User: A tyrosine on one helix of the target, the addiction module toxin RelE, meets both the framework and CDR3 of this nanobody. What holds the starting complex together?

Target: MAKFREVFEHPEFKRDKKQLTKRFRTLEDDLDNLINYSIYSYHKCNIDNKGIFRIPGLGFENPPVYKVRKFACKALKGKGAQTGLRLIYAYLKDEDRIELVEIYFKEKQSTECDKGRIKRRYFESV

Starting nanobody: QVQLQESGGGLVQAGGSLRLSCAASGSIASSDPAGWYRQAPGKQREFVAISNDERSSYAGSVKGRFTISRDNAKNTVYLQMNSLEPEDTAVYYCNVIIDFRPYWGQGTQVTVSA

A model of the two together, with the target as the first chain:
């Protein structure tokens, strides 16, 4: 199976996921599918599906941090083809490693990711 | 919901060729990724090829021997397999990704004899 060498979940992401799984019961399966097929093809196959975007303006270039704007969730079947879920992740190319930073439900257009969380993790260069 | 049906598998001697087809029951946008995976007995499903309207990509083990293509008017994806080796023996699965959700066919058996 072609997979990233490692998929790491930050503690804050684990909390987000646990909370959202109560609301979106298929979240773990949907997330596995997203990582293994869509995120993988974006980085490894250069297939641009128009839903994964690098986040600008973080004050650092490495690692690059991405937002998945929309992804499928079976728990919302029939309530719209698009889910309001967003995933924030970093890709460490040299380590072939995905680091999951944040997952949230976009309740309204003004809902945005927590850039402070991203900067606290990566800005200080571990 | 999209349904996918593979065809074109079979038994072939090493060095031979096969062309797999994957017919979709509904429209696939030209930008939607579509591809092929395979699974040999006792092994995990592995990537073979993927494409959209801009790009195609292949697993290293099949590069130069396999070619993915698609006919959007027919909602059909193809895999041309040349210079087949016994190690290519597997069930081949068609995949399409729509809104980050993968859809799968039931698979078609390819058997390459020495």

Model: That tyrosine is target Y37, and binder Y37, I97, P102 and W104 gather around it. Binder F100 sits in a pocket lined by target L34, S38, I52 and V68, while CDR2 covers target C45 and I47. Numbering is sequential along each chain, not an antibody scheme. The structures, and every verdict on binding, are computed rather than measured.

User: What do binder mutations I50→Y, S57→R and D99→N do to the strength of the complex?

Model: They are predicted to weaken it greatly. In CDR2, I50 lay against target C45 and I47, with S57 also on C45, and the variant cannot be placed reliably. Larger side chains may crowd that patch, but no mutation is isolated.

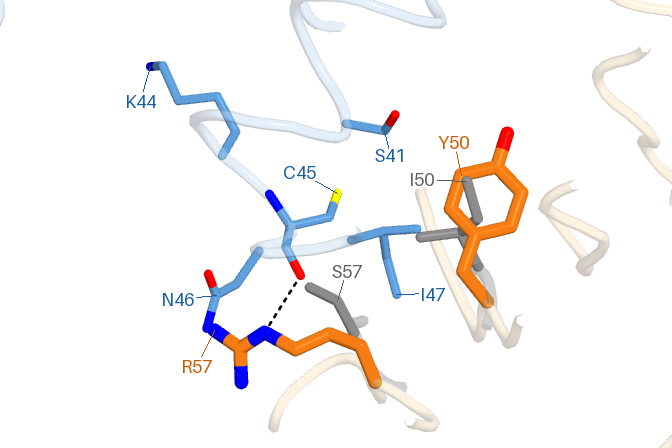
I50→Y and S57→R near target C45 and I47, with old side chains gray, new ones orange and target residues blue. Here and below, any dashes link polar atoms that lie close in one sampled model; only those that persist from model to model count as bonds in the text.

User: Does the E54→F variant show enhanced affinity over the running best?

Model: Yes, predicted affinity is enhanced. This CDR2 glutamate formed a salt bridge with target K50 but sat near the negative target D48. Phenylalanine makes no lasting contact, so the gain may come from relieved repulsion, or from binder S31 and P33 now meeting target N49. F54 is carried forward.

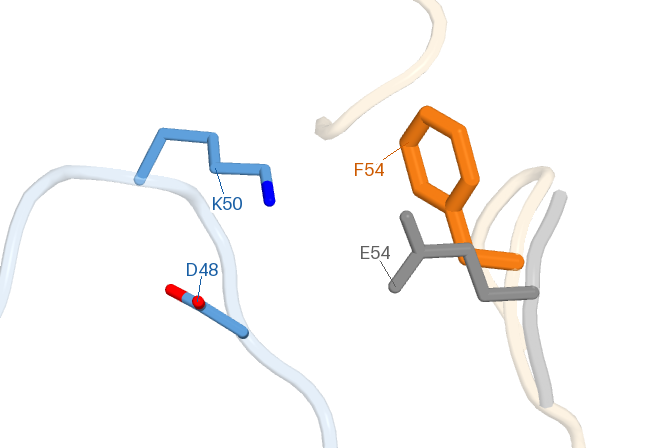
E54→F beside target D48 and K50.

User: Briefly: S31→Q, I50→V, S57→W and D99→E, and binding?

Model: They severely impair predicted binding, leaving no dependable pose. Binder S31 touched target N49 and K50, binder I50 and S57 covered target C45, and binder D99 paired backbones with target A72. Which disturbance matters is unresolved.

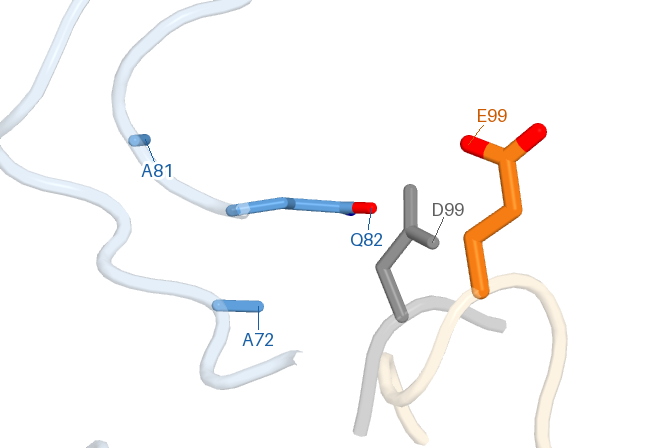
D99→E near target A72, A81 and Q82.

User: If P102→A were made, would you call the result a stronger or weaker binder?

Model: Weaker, by prediction. This CDR3 proline rests on target N33 and Y37, whereas alanine reaches only Y37. Proline's ring may also help hold the loop in shape.

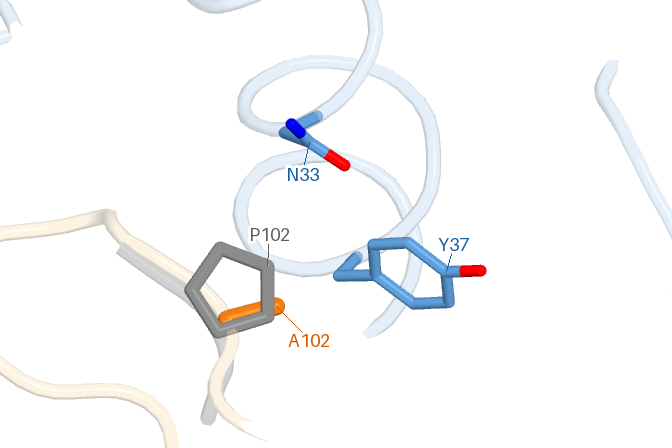
P102→A beside target N33 and Y37.

User: Is I97→L an improvement over the running best?

Model: No, it is modelled as a large step backward. Leucine keeps target Y37 and adds target S38, but binder F100 loses target L34 and I52, and the two Y37 rings part. Moving the side chain's branch seems to displace its neighbours.

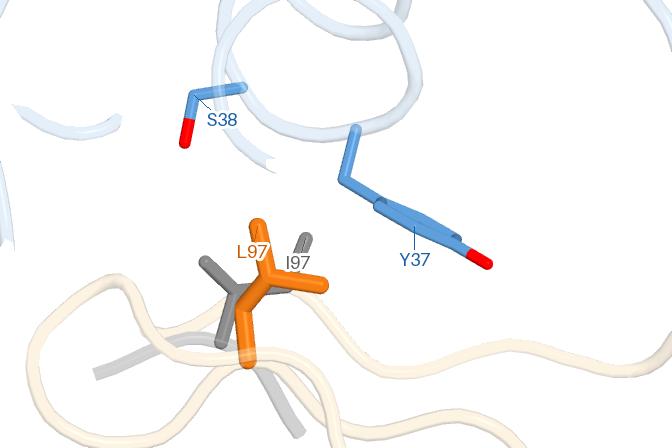
I97→L beside target Y37 and S38.

User: Choose one label for S57→F, I97→L, D99→R and F100→M: beneficial, detrimental, or neutral.

Model: Beneficial in the prediction, and all four join the running best. Binder M100 fills the pocket, including target L34 and I52, and its backbone hydrogen-bonds to target S38. Binder F57 stays on target C45, and binder R99 keeps the backbone bond to target A72. Flexible methionine may accommodate L97 where a rigid ring could not.

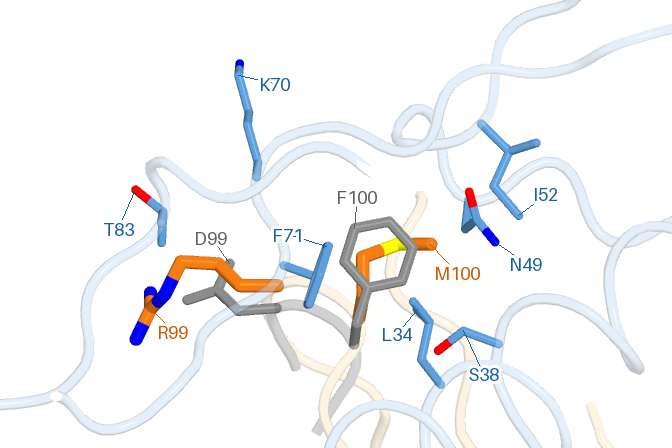
F100→M and D99→R with target L34, S38, I52 and K70.

User: What do I50→A, R99→K, R101→Q and P102→I do to the complex?

Model: They sharply weaken it in the model, and its arrangement becomes uncertain. The step removes binder R101's salt bridge to target D30, shortens binder I50 over target C45 and I47, and replaces the proline on target Y37. Any of these could contribute.

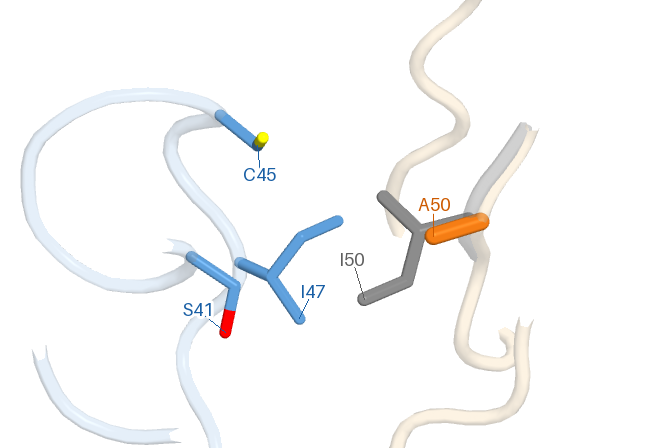
I50→A laid onto the earlier design's pose, near target S41, C45 and I47.

User: Does M100→F enhance affinity over the running best?

Model: No, computed affinity is much diminished. Methionine reached target L34, I52 and V68, while phenylalanine touches only target N49 and K70, and binder R99 loses its backbone bond to target A72. With L97 present, the ring apparently fits the pocket poorly.

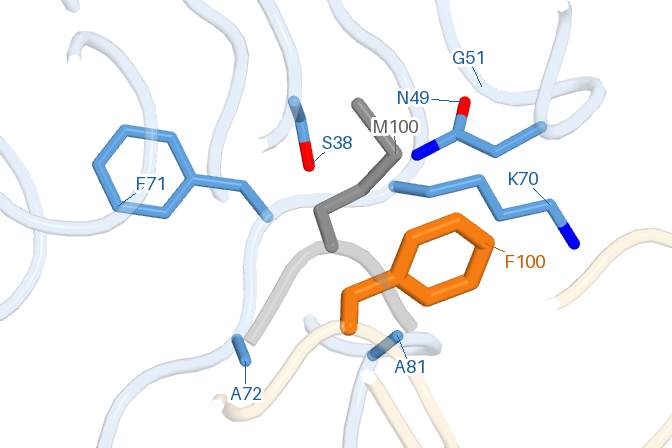
M100→F among target S38, N49, K70 and F71.

User: Briefly: R55→Y, R99→D and R101→Y, and binding?

Model: They are expected to impair it. Binder R55 hydrogen-bonded to the backbone of target N46, binder R99 to that of target A72, and binder R101 paired with target D30. The replacements merely lean on target I47, A81 and A72 respectively, which probably fails to repay those polar bonds.

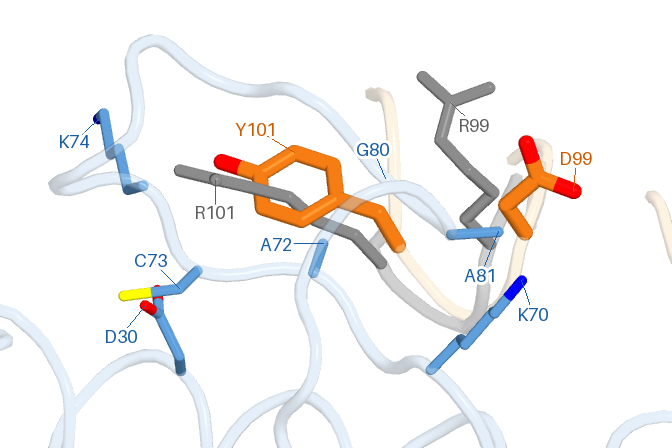
R101→Y and R99→D near target D30, A72 and A81.

User: Would S56→T, F57→S, R99→D and M100→V make a stronger or weaker binder?

Model: Weaker, as modelled. Binder V100 loses target N49, I52 and F71, and binder L97 comes off target Y37 and S38. Binder D99 trades the backbone bond with target A72 for a salt bridge to target K70. Contacts at binder 56 and 57 are unchanged. Valine may be too short for the pocket.

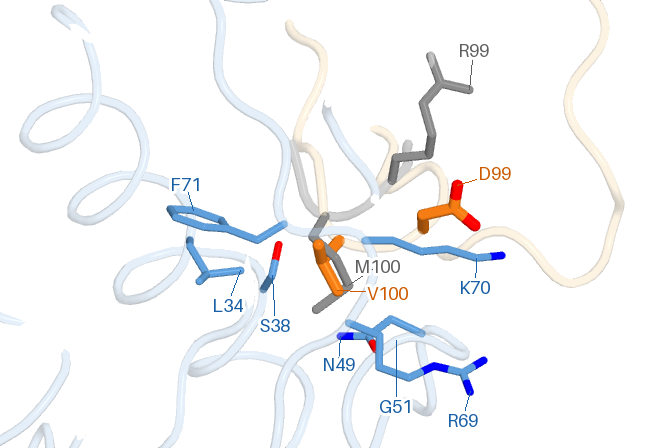
M100→V and R99→D with target L34, S38 and K70.

User: Is the variant with S51→K, M100→L and R101→Q an improvement?

Model: Yes, a predicted improvement, and the new running best. Binder L100 retains most of the pocket and the bond to target S38. Binder Q101 replaces a salt bridge with hydrogen bonds to the backbones of target D30 and A72, plausibly bracing CDR3. Binder 51 only grazes target I47 either way. The credit cannot be divided.

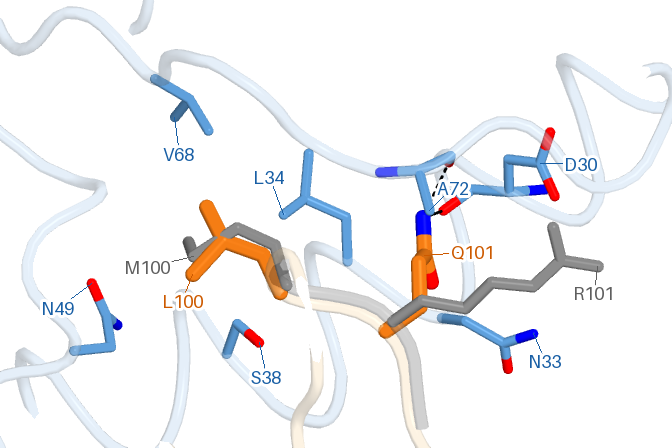
M100→L and R101→Q with target D30, L34, S38 and A72.

User: Are S31→I, R55→N, R99→V and Q101→M beneficial, detrimental, or neutral?

Model: Detrimental, by prediction. Binder V99 and M101 add packing around target F71, but methionine cannot make glutamine's hydrogen bonds. Binder I31 leaves target K50, and binder N55 keeps only its bond to target N46. Extra nonpolar contact apparently does not cover these losses.

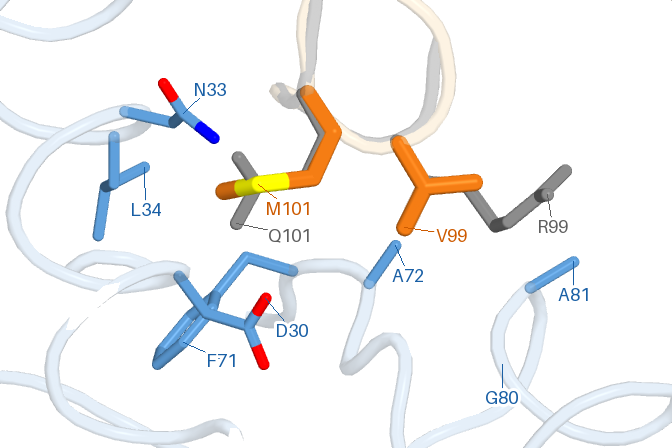
Q101→M and R99→V near target D30, F71 and A72.

User: What does I50→Q do to the strength of the complex?

Model: It is predicted to weaken it greatly. Isoleucine covered target C45 and I47, and with glutamine no trustworthy pose emerges. A polar amide probably pays to shed water there without finding a hydrogen-bond partner.

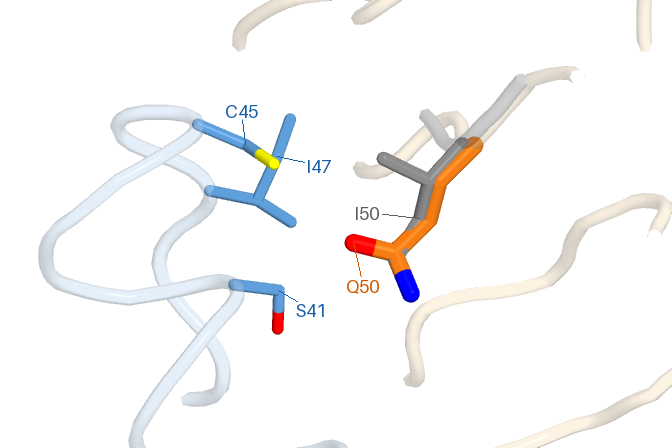
I50→Q laid onto the earlier design's pose, near target C45 and I47.

User: Does P102→K show enhanced affinity?

Model: No, modelled affinity falls steeply. Proline sat against target N33 and Y37, and the lysine variant has no clear placement. A flexible, charged chain seems a poor substitute for that compact ring.

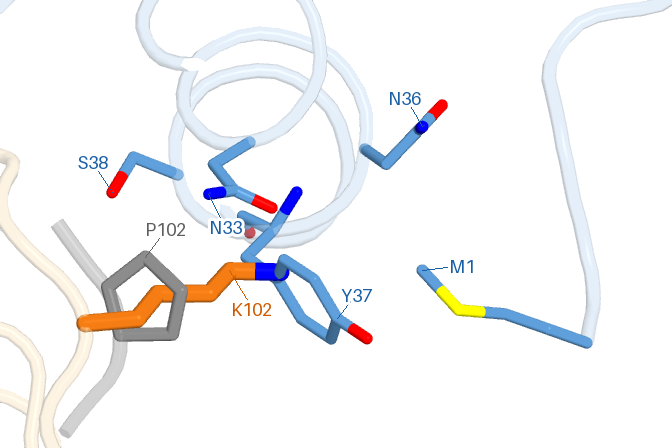
P102→K laid onto the earlier design's pose, near target N33 and Y37.

User: Briefly: I98→V and binding?

Model: No notable effect is predicted, so the running best keeps I98. This CDR3 isoleucine only brushes target A72, and valine has no persistent contact, so there is presumably little to lose.

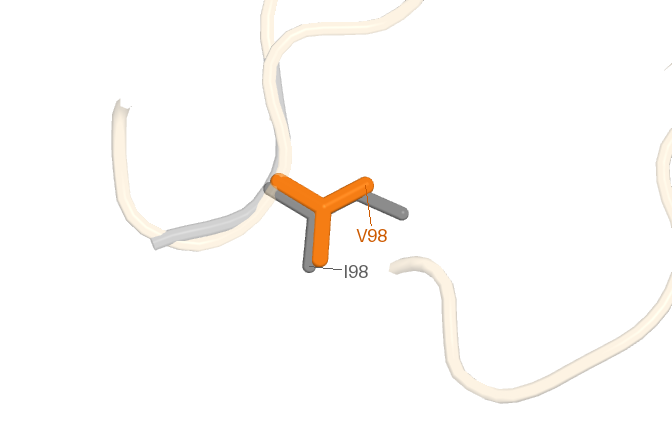
I98→V, with no target residue close enough to draw.

User: Would N52→V, F57→W, R99→Y and P102→A give a stronger or weaker binder?

Model: Far weaker in the prediction, with no reliable pose to inspect. Binder N52 hydrogen-bonded to the backbone of target D48, which valine's side chain cannot do, and P102→A was unfavorable alone. The roles of the new aromatics are unknown.

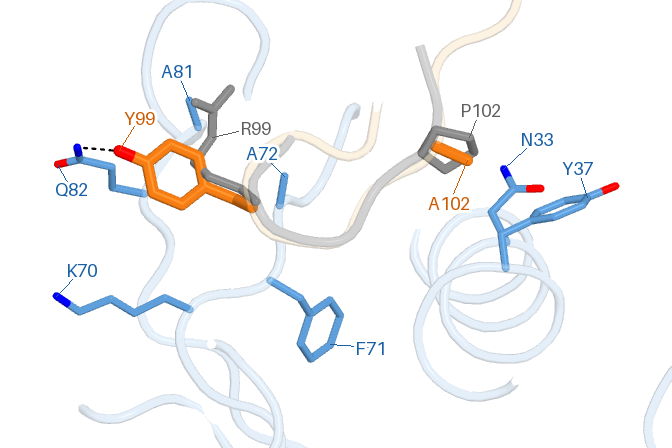
R99→Y and P102→A near target N33, Y37 and A72.

User: Is P33→R an improvement over the running best?

Model: No, it is a large predicted setback. This CDR1 proline nestles against target I47 and N49, and the arginine variant cannot be positioned with confidence. There may be no room for a long, charged side chain.

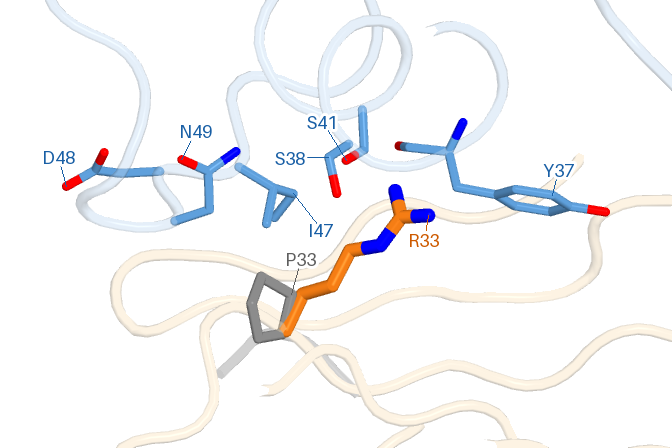
P33→R laid onto the earlier design's pose, near target I47, D48 and N49.

User: Which label fits I50→L, K51→M, L97→R and R99→Q: beneficial, detrimental, or neutral?

Model: Strongly detrimental, as computed. Binder L97 lay on target Y37 and S38, and binder I50 on target C45 and I47. Burying a charge at 97 is a plausible cause, but the new contacts are too uncertain to tell.

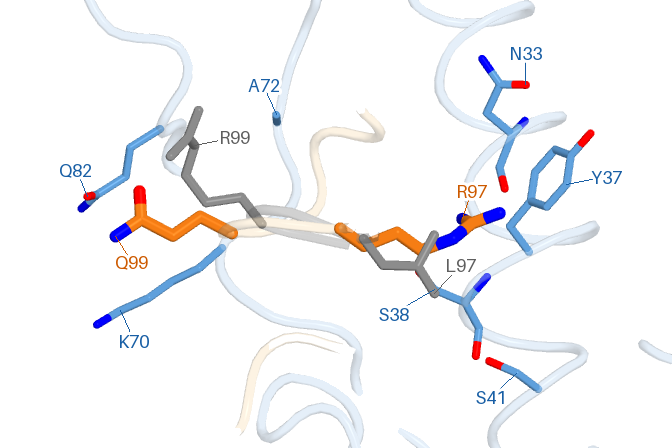
L97→R and R99→Q laid onto the earlier design's pose, near target Y37, S38 and A72.

User: What do A29→S, F57→S, R99→D and L100→F do to the complex?

Model: They are predicted to weaken it greatly. Yet binder F100 fills the pocket, binder S57 still touches target C45, and binder 29 still lacks a stable contact. Binder D99 keeps target A72 but loses A81, and binder L97 loses target S38. Crowding between L97 and F100 is possible, though the contacts do not explain so large a drop.

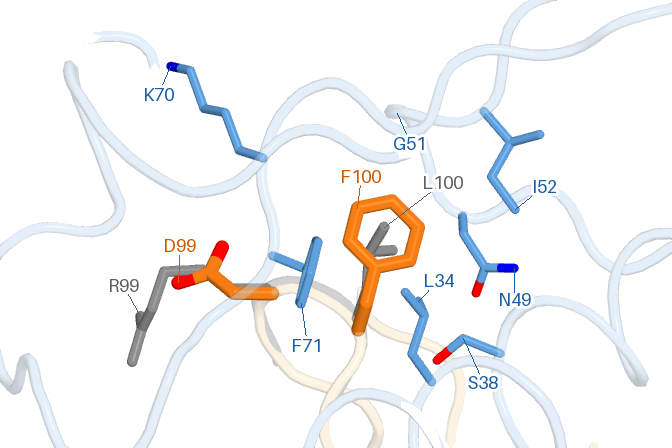
L100→F and R99→D with target L34, S38, I52 and K70.

User: Which design comes out best overall?

Model: The one carrying S51→K, E54→F, S57→F, I97→L, D99→R, F100→L and R101→Q, which is predicted to bind far better than the start.

Final nanobody: QVQLQESGGGLVQAGGSLRLSCAASGSIASSDPAGWYRQAPGKQREFVAIKNDFRSFYAGSVKGRFTISRDNAKNTVYLQMNSLEPEDTAVYYCNVLIRLQPYWGQGTQVTVSA

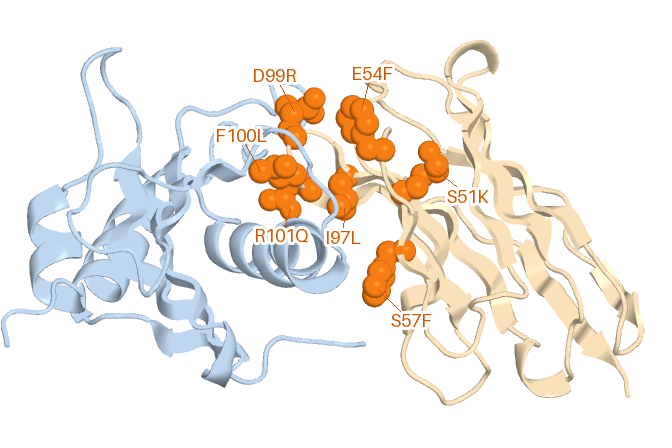
The final complex, with the target pale blue, the binder pale orange and side chains that differ from the start as orange spheres.

User: What does this target want from a binder?

Model: The predictions favor a CDR3 that puts leucine or methionine at 100 into the pocket by target L34, S38 and F71, with binder L97 and P102 against target Y37, supported by framework Y37 and W104. Positions 97 and 100 appear coupled, since every variant pairing L97 with F100 fares much worse. The favored loop also bonds to the target's backbone, at A72 through binder 99 and at D30 and A72 through binder Q101, though neither position was tested alone.

Over target C45 and I47, the predictions favor isoleucine at binder 50, flanked by compact P33 and by N52 and R55, which hydrogen-bond to the target's backbone. They also prefer phenylalanine to glutamate at binder 54, near target D48. They argue against a polar residue at binder 50, long charged chains at 33 or 102, and probably against trading hydrogen bonds for packing alone.